A phenylalanine sits at the end of a strand in the UPF0102 protein CVT93_04115, from unclassified Bacteroidota, offering its ring to an antibody Fv. The surrounding site includes a short helix and a loop that mixes hydrophobic and acidic side chains. All structures and outcomes here come from a structural model, so they are plausible predictions that no experiment has checked.

Target: MMQRSDRGETGRIGEREAERFLHKEGLKTLDKNWRAGHREIDLIMEGVDGIHFVEVRTLRVPNIHEPFESITRKKQMLLMSAARAYLASRRLYNEAIFDIVSVVLNGDKAEIQYFPDAFSPDW

Starting Fv: VH: EVQLVESGGGVVQPGRSLRLSCAASEFDSNSGFSHWVRQAPGKGLEWVALILNLGDIQYYADSVKGRFTISRDNSKNTLYLQMNSLRAEDTAVYYCARLQHMKGRFISGMYVWGQGTTVTVSS VL: EIVMTQSPAFMSATPGDKVNISCKASQDIEELLNWYQQKPGEAAIFIIQEASFLLPGISPRFSGSGYGTDFTLTINNIESEDAAYYFCLQGYSLPRTFGGGTKVEIK

Folding the sequences together gives this model.
């Protein structure tokens, strides 16, 4: 029977590490793994500057065959569309900020690469 | 904007060693993957190696594995390529390359390239 | 490793032509195919990201298409300054691999 998340354990650990890091950056969690149809947002965080929509990319050492450092133009557009839908559904008018967090897991340790405000919406 | 400058090229005999350097204009603990790429005279480009920000993940092309070592010194914002047991086929212009992050713009992959440094291996 | 097969190896074009350069991957790489332009004695310039995204400052005469294994770089209304070496790069997996390149000359 399919249980809770259909993400792998590596992805779940990476998102926890990203969220912990972002809490230290002063952000507060609004939602995690938010879905509407085929649109998905990994982390939605509140900051003093607006609402951060965060894409989390995770790589576990020694598996280095994934496109770790890339986020495609299509994925950017999908994230921006999902963010618009989220804001509308919550009747929020905050500034939307789009972040990338790359998490490299090495045993029990994590390296966070934080790229705040990585791309801008066209709206 | 990040600028990359390679140095350390030269003319050496087969079997000798050289160390290449790539200095970045900005301190950069968040470069993702940093790459070395080479181009032999009159030939196409060949990917050589990469290193992750932590420096604990490296990956090499089969043609250089065991002979070349990629490394970094984050305190100097510098990427290195130690080339041992050089062969004539290692003759090439060597480039370093990496991603670019600026406010509102994230361009992943090998976006920023240096001007190259020339290595000639001949008797 | 992923083998990138690029064709043609060489072409000659007349100003105003539309030219196409093909790049085929030995396995599915989704849209993670980048295009570069390189003029003699210079470092490569990133022109098309992820099959179809035109990079800042690059002429809109350049366009790209493809998904999976078959990719095309198109140069519309080709001009003399477009004479260069063009190559593709897959960003899907390690080792990163380049196509063999296409030399474009303008008559």
């Amino acid at each position: 029977m399919m249980q809770r998340s259909d993400r792998g354990e590596t992805g779940r650990i990476g998102e926890r590490e990203a969220e912990r890091f972002l809490h230290k950056e002063g952000l507060k969690t609004l939602d995690k793994n938010w879905r509407a149809g085929h649109r998905e947002i990994d982390l939605i965080m509140e900051g003093v500057d607006g609402i951060h929509f965060v894409e989390v990319r995770t790589l576990r050492v020694p598996n280095i065959h994934e496109p770790f450092e890339s986020i495609t133009r299509k994925k950017q557009m999908l994230l921006m569309s999902a963010a618009r839908a989220y804001l509308a559904s919550r009747r929020l008018y905050n500034e939307a900020i789009f972040d990338i967090v790359s998490v490299v897991l090495n045993g029990d340790k994590a390296e966070i690469q934080y790229f705040p405000d990585a791309f801008s919406p066209d709206w | 904007e990040v600028q990359l400058v390679e140095s350390g090229g030269g003319v050496v005999q087969p079997g000798r060693s050289l160390r290449l350097s790539c200095a970045a204009s900005e301190f950069d603990s968040n470069s993702g993957f940093s790459h070395w790429v080479r181009q032999a005279p009159g030939k196409g480009l060949e990917w050589v190696a990469l290193i992750l920000n932590l420096g604990d993940i490296q990956y090499y092309a089969d043609s250089v594995k065991g002979r070349f070592t990629i490394s970094r010194d984050n305190s100097k914002n510098t990427l290195y390529l130690q080339m041992n047991s050089l062969r004539a086929e290692d003759t090439a212009v060597y480039y370093c390359a990496r991603l670019q992050h600026m406010k509102g713009r994230f361009i992943s992959g090998m976006y920023v390239w240096g001007q190259g440094t020339t290595v000639t291996v001949s008797s | 490793e992923i083998v990138m097969t690029q064709s043609p190896a060489f072409m000659s074009a007349t100003p105003g032509d539309k030219v196409n350069i093909s790049c085929k991957a030995s396995q599915d790489i989704e849209e993670l195919l980048n295009w570069y332009q390189q003029k003699p004695g210079e470092a490569a310039i990133f022109i098309i990201q992820e099959a179809s995204f035109l990079l800042p400052g690059i002429s809109p005469r350049f366009s790209g298409s493809g998904y999976g294994t078959d990719f095309t770089l198109t140069i519309n209304n080709i001009e003399s300054e477009d004479a260069a070496y063009y190559f593709c790069l897959q960003g899907y997996s390690l080792p990163r691999t380049f196509g063999g390149g296409t030399k474009v000359e303008i008559k």

Numbering is sequential along each chain, not by an antibody scheme. That phenylalanine, target F115, initially meets heavy-chain N30, H101 and F106, while target E69 engages heavy-chain F33 and H35 and light-chain R96. Each step mutates the parent, the best design so far.

Step 1, heavy-chain F33→Y / light-chain E31→D, is predicted to be harmless. The CDR-H1 tyrosine still lies against target F68 and E69 but loses the backbone hydrogen bond to E69. The aspartate forms a salt bridge with target K74. Gains and losses may cancel, and the parent stays.

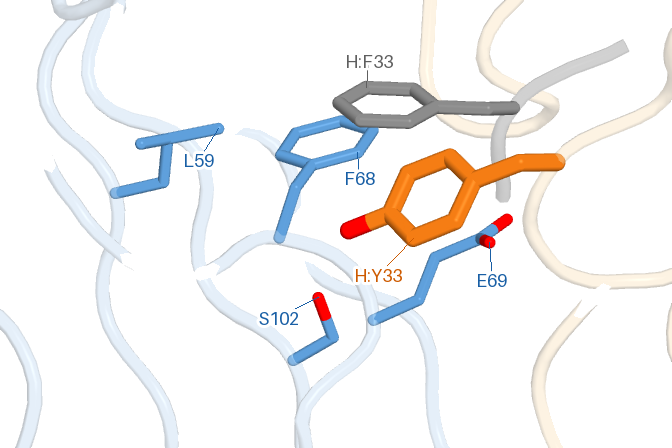
Heavy-chain F33→Y, with the old side chain gray, the new one orange, and target L59, F68, E69 and S102 blue. These views use one predicted model apiece and draw its polar contacts as dashes; the description keeps to bonds found in a majority of the models.

With heavy-chain N53→R / G109→K in step 2, predicted affinity falls. In the parent, the asparagine rests on target Q113 and the glycine grazes target E69. Two long, positive side chains may be hard to accommodate, but the variant cannot be placed reliably, so the cause is uncertain.

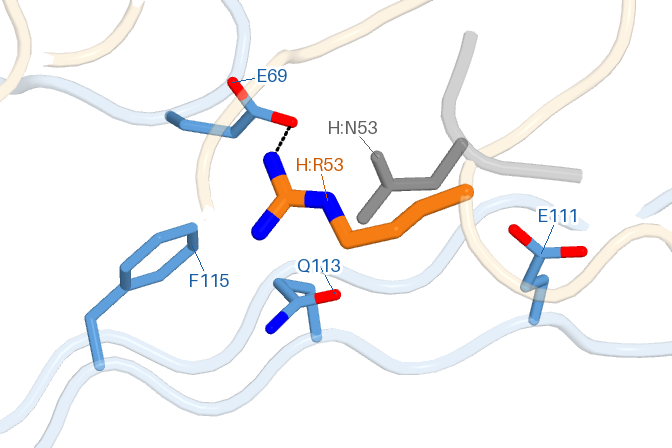
Heavy-chain N53→R with target E69, E111, Q113 and F115.

Step 3, heavy-chain L99→D / F106→Y, leaves predicted affinity about level. The pose shifts, and the CDR-H3 tyrosine meets target E69 and F115, giving up the phenylalanine's contacts with I71, I100 and A118. The aspartate lies near the like charge of target E66. New CDR-H2 contacts with target V104 and E111 may compensate, but neither mutation is kept.

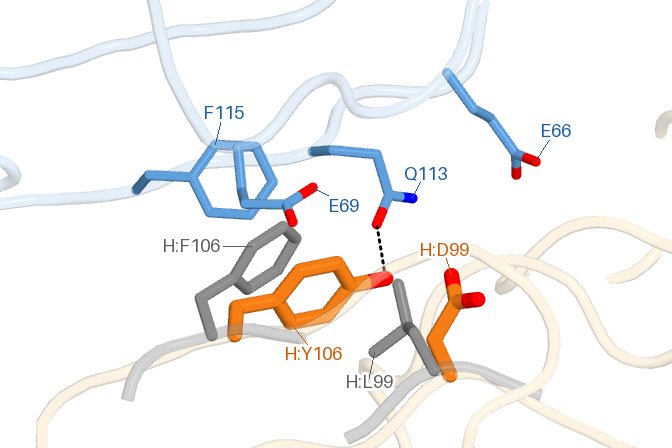
Heavy-chain L99→D / F106→Y near target E66, E69 and F115, with the old binder laid onto the new pose.

In step 4, heavy-chain I57→P / light-chain S93→Q makes little predicted difference. Proline retains the isoleucine's contact with target V61 but not I64, and glutamine, like serine, only brushes target H65. The parent is unchanged.

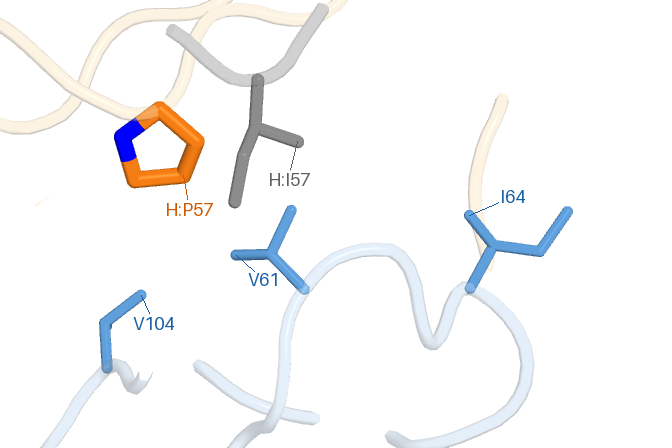
Heavy-chain I57→P with target V61, I64 and V104.

Heavy-chain F33→V / G109→R, step 5, comes out behind in the prediction. Valine removes the ring that lay against target F68 and E69, while arginine adds bulk where there was no side chain. Either could hurt, and no trustworthy pose is available to separate them.

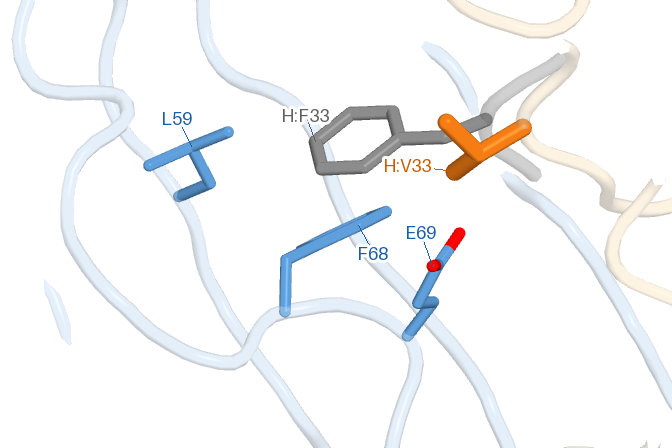
Heavy-chain F33→V near target L59, F68 and E69, with the variant laid onto the parent's pose.

Step 6, light-chain E50→M / S93→Y, is predicted to bind more tightly and becomes the parent. The CDR-L2 glutamate touched target T72 and hydrogen-bonded to the R73 backbone; in a shifted pose, methionine rests on target S70. The CDR-L3 tyrosine reaches target P62 and N63, plausibly because its broad ring spans a gap that serine cannot. Heavy-chain F33 also moves, from target F68 and E69 to P67. This step cannot divide the credit between the two mutations.

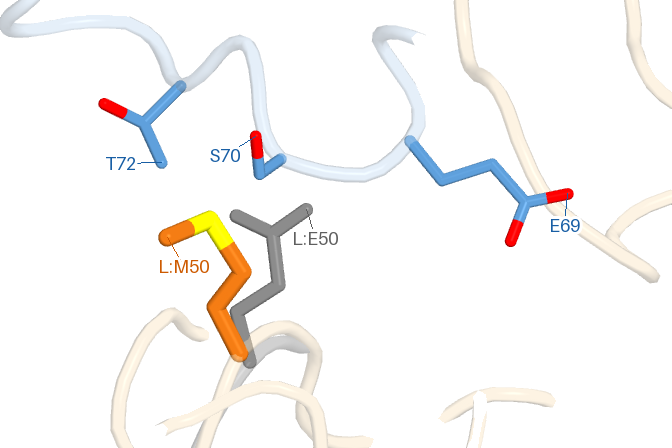
Light-chain E50→M near target E69, S70 and T72, with the old binder laid onto the new pose.

Step 7 brings heavy-chain L54→A / D56→W, which is predicted to be harmless but is not kept. Alanine preserves both the packing and the backbone hydrogen bond with target E111, suggesting that leucine's length is dispensable. Tryptophan removes a negative charge near E111, yet its large ring only skims that residue and target A110.

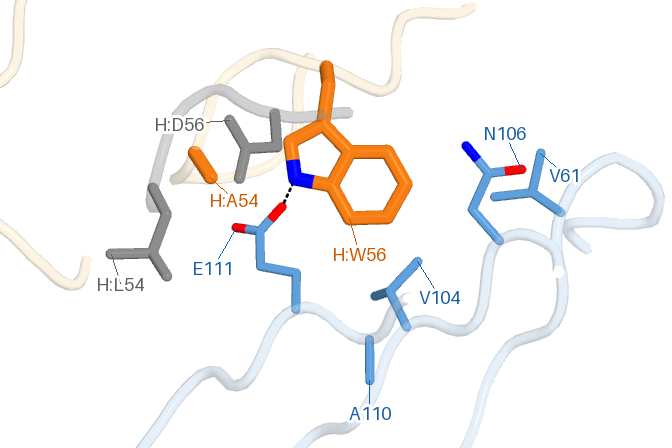
Heavy-chain L54→A / D56→W with target V104, N106, A110 and E111.

After heavy-chain G55→L / G109→E in step 8, predicted affinity falls sharply. Leucine gains contact along target K109, A110 and E111, while the glutamate finds no steady partner. The pose shifts, and target Q113 loses its hydrogen bond to heavy-chain G32 and its packing with heavy-chain L52. Either glycine may be needed for loop shape, and another acid may suit this acidic site poorly.

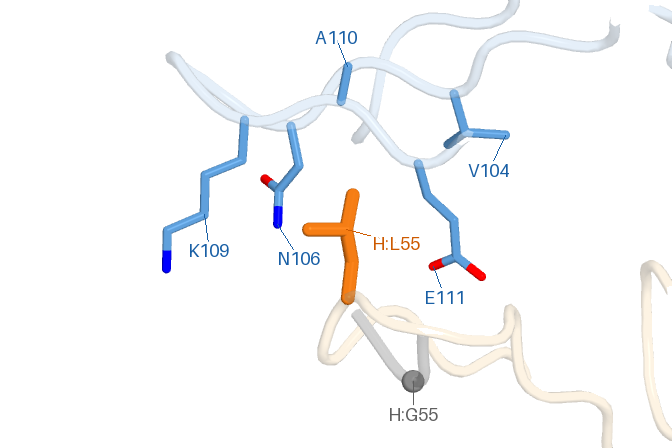
Heavy-chain G55→L near target K109, A110 and E111, with the old binder laid onto the new pose.

Step 9, heavy-chain D56→S / F106→I, comes out ahead in the prediction, and both mutations are carried forward. Where aspartate faced the like charge of target E111, serine hydrogen-bonds to it through both side chain and backbone. Isoleucine loses target I100 but holds F68, F115 and A118, including the backbone bond to A118. Trading repulsion for hydrogen bonds is an appealing explanation, although neither mutation is tested alone.

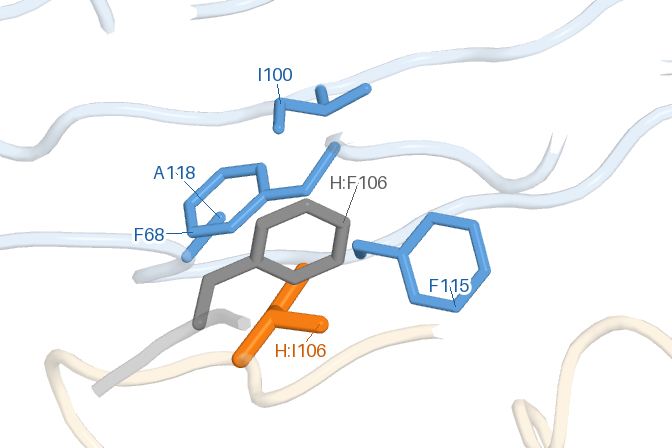
Heavy-chain F106→I with target F68, I100, F115 and A118.

Light-chain R96→Y, step 10, is predicted to be helpful and joins the parent. Tyrosine hydrogen-bonds to the backbone of target I64 just as arginine did, so that contact does not explain the gain. The benefit may lie around target E66, which loses its hydrogen bond to heavy-chain H35 but now bonds to the backbones of heavy-chain F33 and G109 and lies against heavy-chain L99.

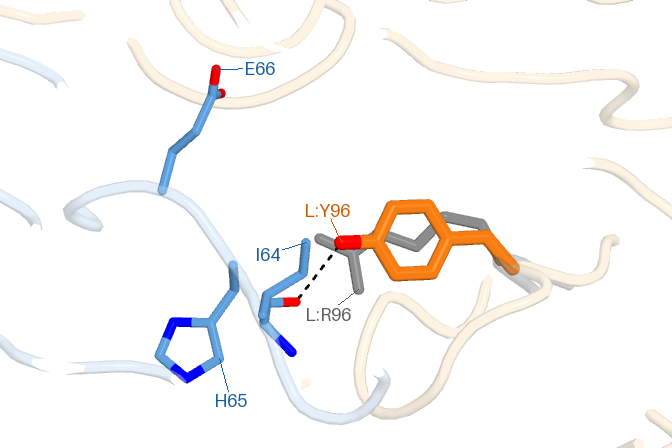
Light-chain R96→Y with target I64, H65 and E66.

Step 11 is the reversion light-chain M50→E, and it is predicted to bind far more weakly. Methionine has by now settled against target F68 and I71. Glutamate returns to target T72 and the R73 backbone, and the pose shifts, taking heavy-chain F33 off target I64, H65 and E66. This lone mutation shows that the position matters, probably because a flexible, nonpolar side chain suits the hydrophobic pair better than a charge does.

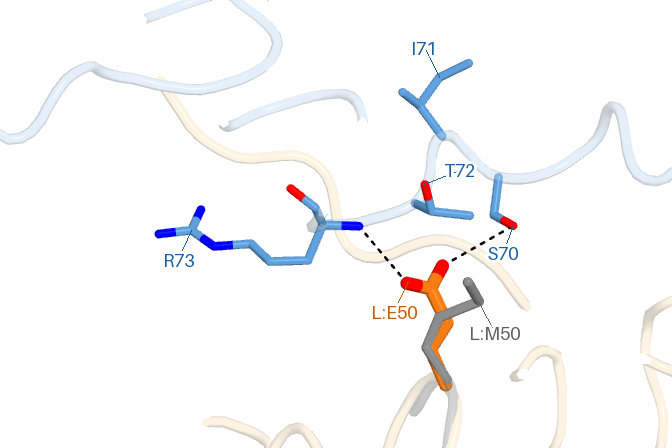
Light-chain M50→E near target S70, I71, T72 and R73, with the old binder laid onto the new pose.

In step 12, heavy-chain F33→V / light-chain M50→E is predicted to be very harmful. The phenylalanine spanned target I64, H65, E66 and Q113, whereas valine reaches only F68. Glutamate abandons target F68 and I71 for P67. Because the reversion alone is so costly, the valine's share is unknown.

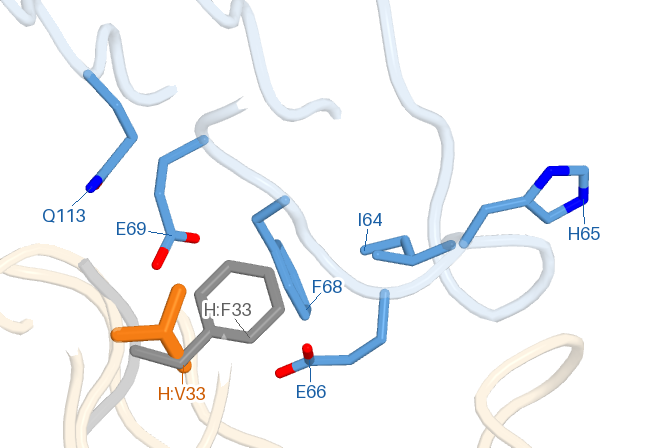
Heavy-chain F33→V with target I64, H65, E66, F68 and Q113.

Predicted affinity holds steady with light-chain F53→V in step 13. The ring's contact with target S70 disappears and valine makes no lasting replacement, which suggests that the contact contributes little. The parent stays.

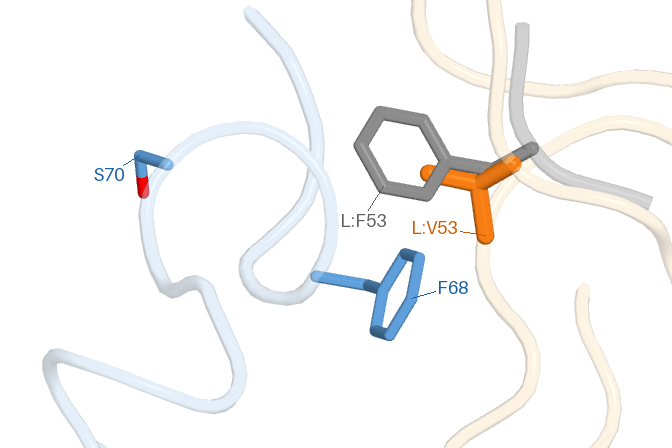
Light-chain F53→V with target F68 and S70.

Step 14, light-chain L32→F, comes out about even in the prediction and is not adopted. Both side chains lean on target H65, and the aromatic ring brings no new partner.

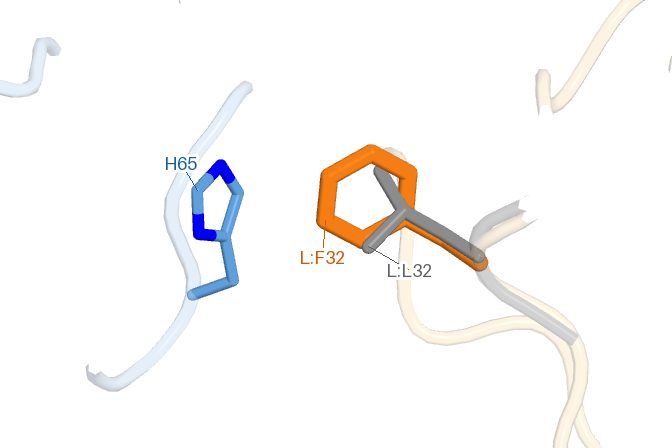
Light-chain L32→F with target H65.

The best design is the parent from step 10, predicted to bind far more tightly than the start. It carries heavy-chain D56→S / F106→I and light-chain E50→M / S93→Y / R96→Y.

Final Fv: VH: EVQLVESGGGVVQPGRSLRLSCAASEFDSNSGFSHWVRQAPGKGLEWVALILNLGSIQYYADSVKGRFTISRDNSKNTLYLQMNSLRAEDTAVYYCARLQHMKGRIISGMYVWGQGTTVTVSS VL: EIVMTQSPAFMSATPGDKVNISCKASQDIEELLNWYQQKPGEAAIFIIQMASFLLPGISPRFSGSGYGTDFTLTINNIESEDAAYYFCLQGYYLPYTFGGGTKVEIK

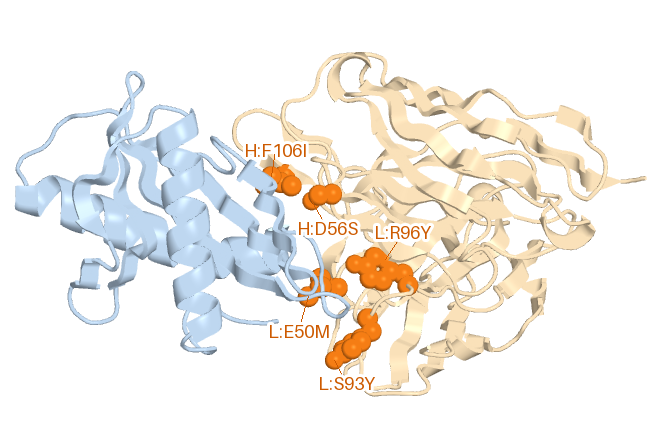
The final complex, with the target pale blue, the binder pale orange, and side chains that differ from the start as orange spheres.

Against this target, the predictions favor a nonpolar side chain such as methionine at light-chain 50, facing target F68 and I71, and tyrosine over arginine at light-chain 96. Single mutations support both choices. Paired mutations also support tyrosine at light-chain 93 against target P62 and N63, and a small, neutral hydrogen-bond donor at heavy-chain 56 beside target E111. The modelled interface further rests on an aromatic ring at heavy-chain 33 across target I64 to E66, a hydrophobic residue at heavy-chain 106 on target F115 and A118, and CDR-H3 backbone bonds to target D117 and A118.

The clearest thing to avoid is glutamate at light-chain 50. The predictions also favor leaving heavy-chain G109 alone, since every charged replacement belongs to a losing design. Those losses are shared with heavy-chain N53→R, F33→V and G55→L, which are equally suspect.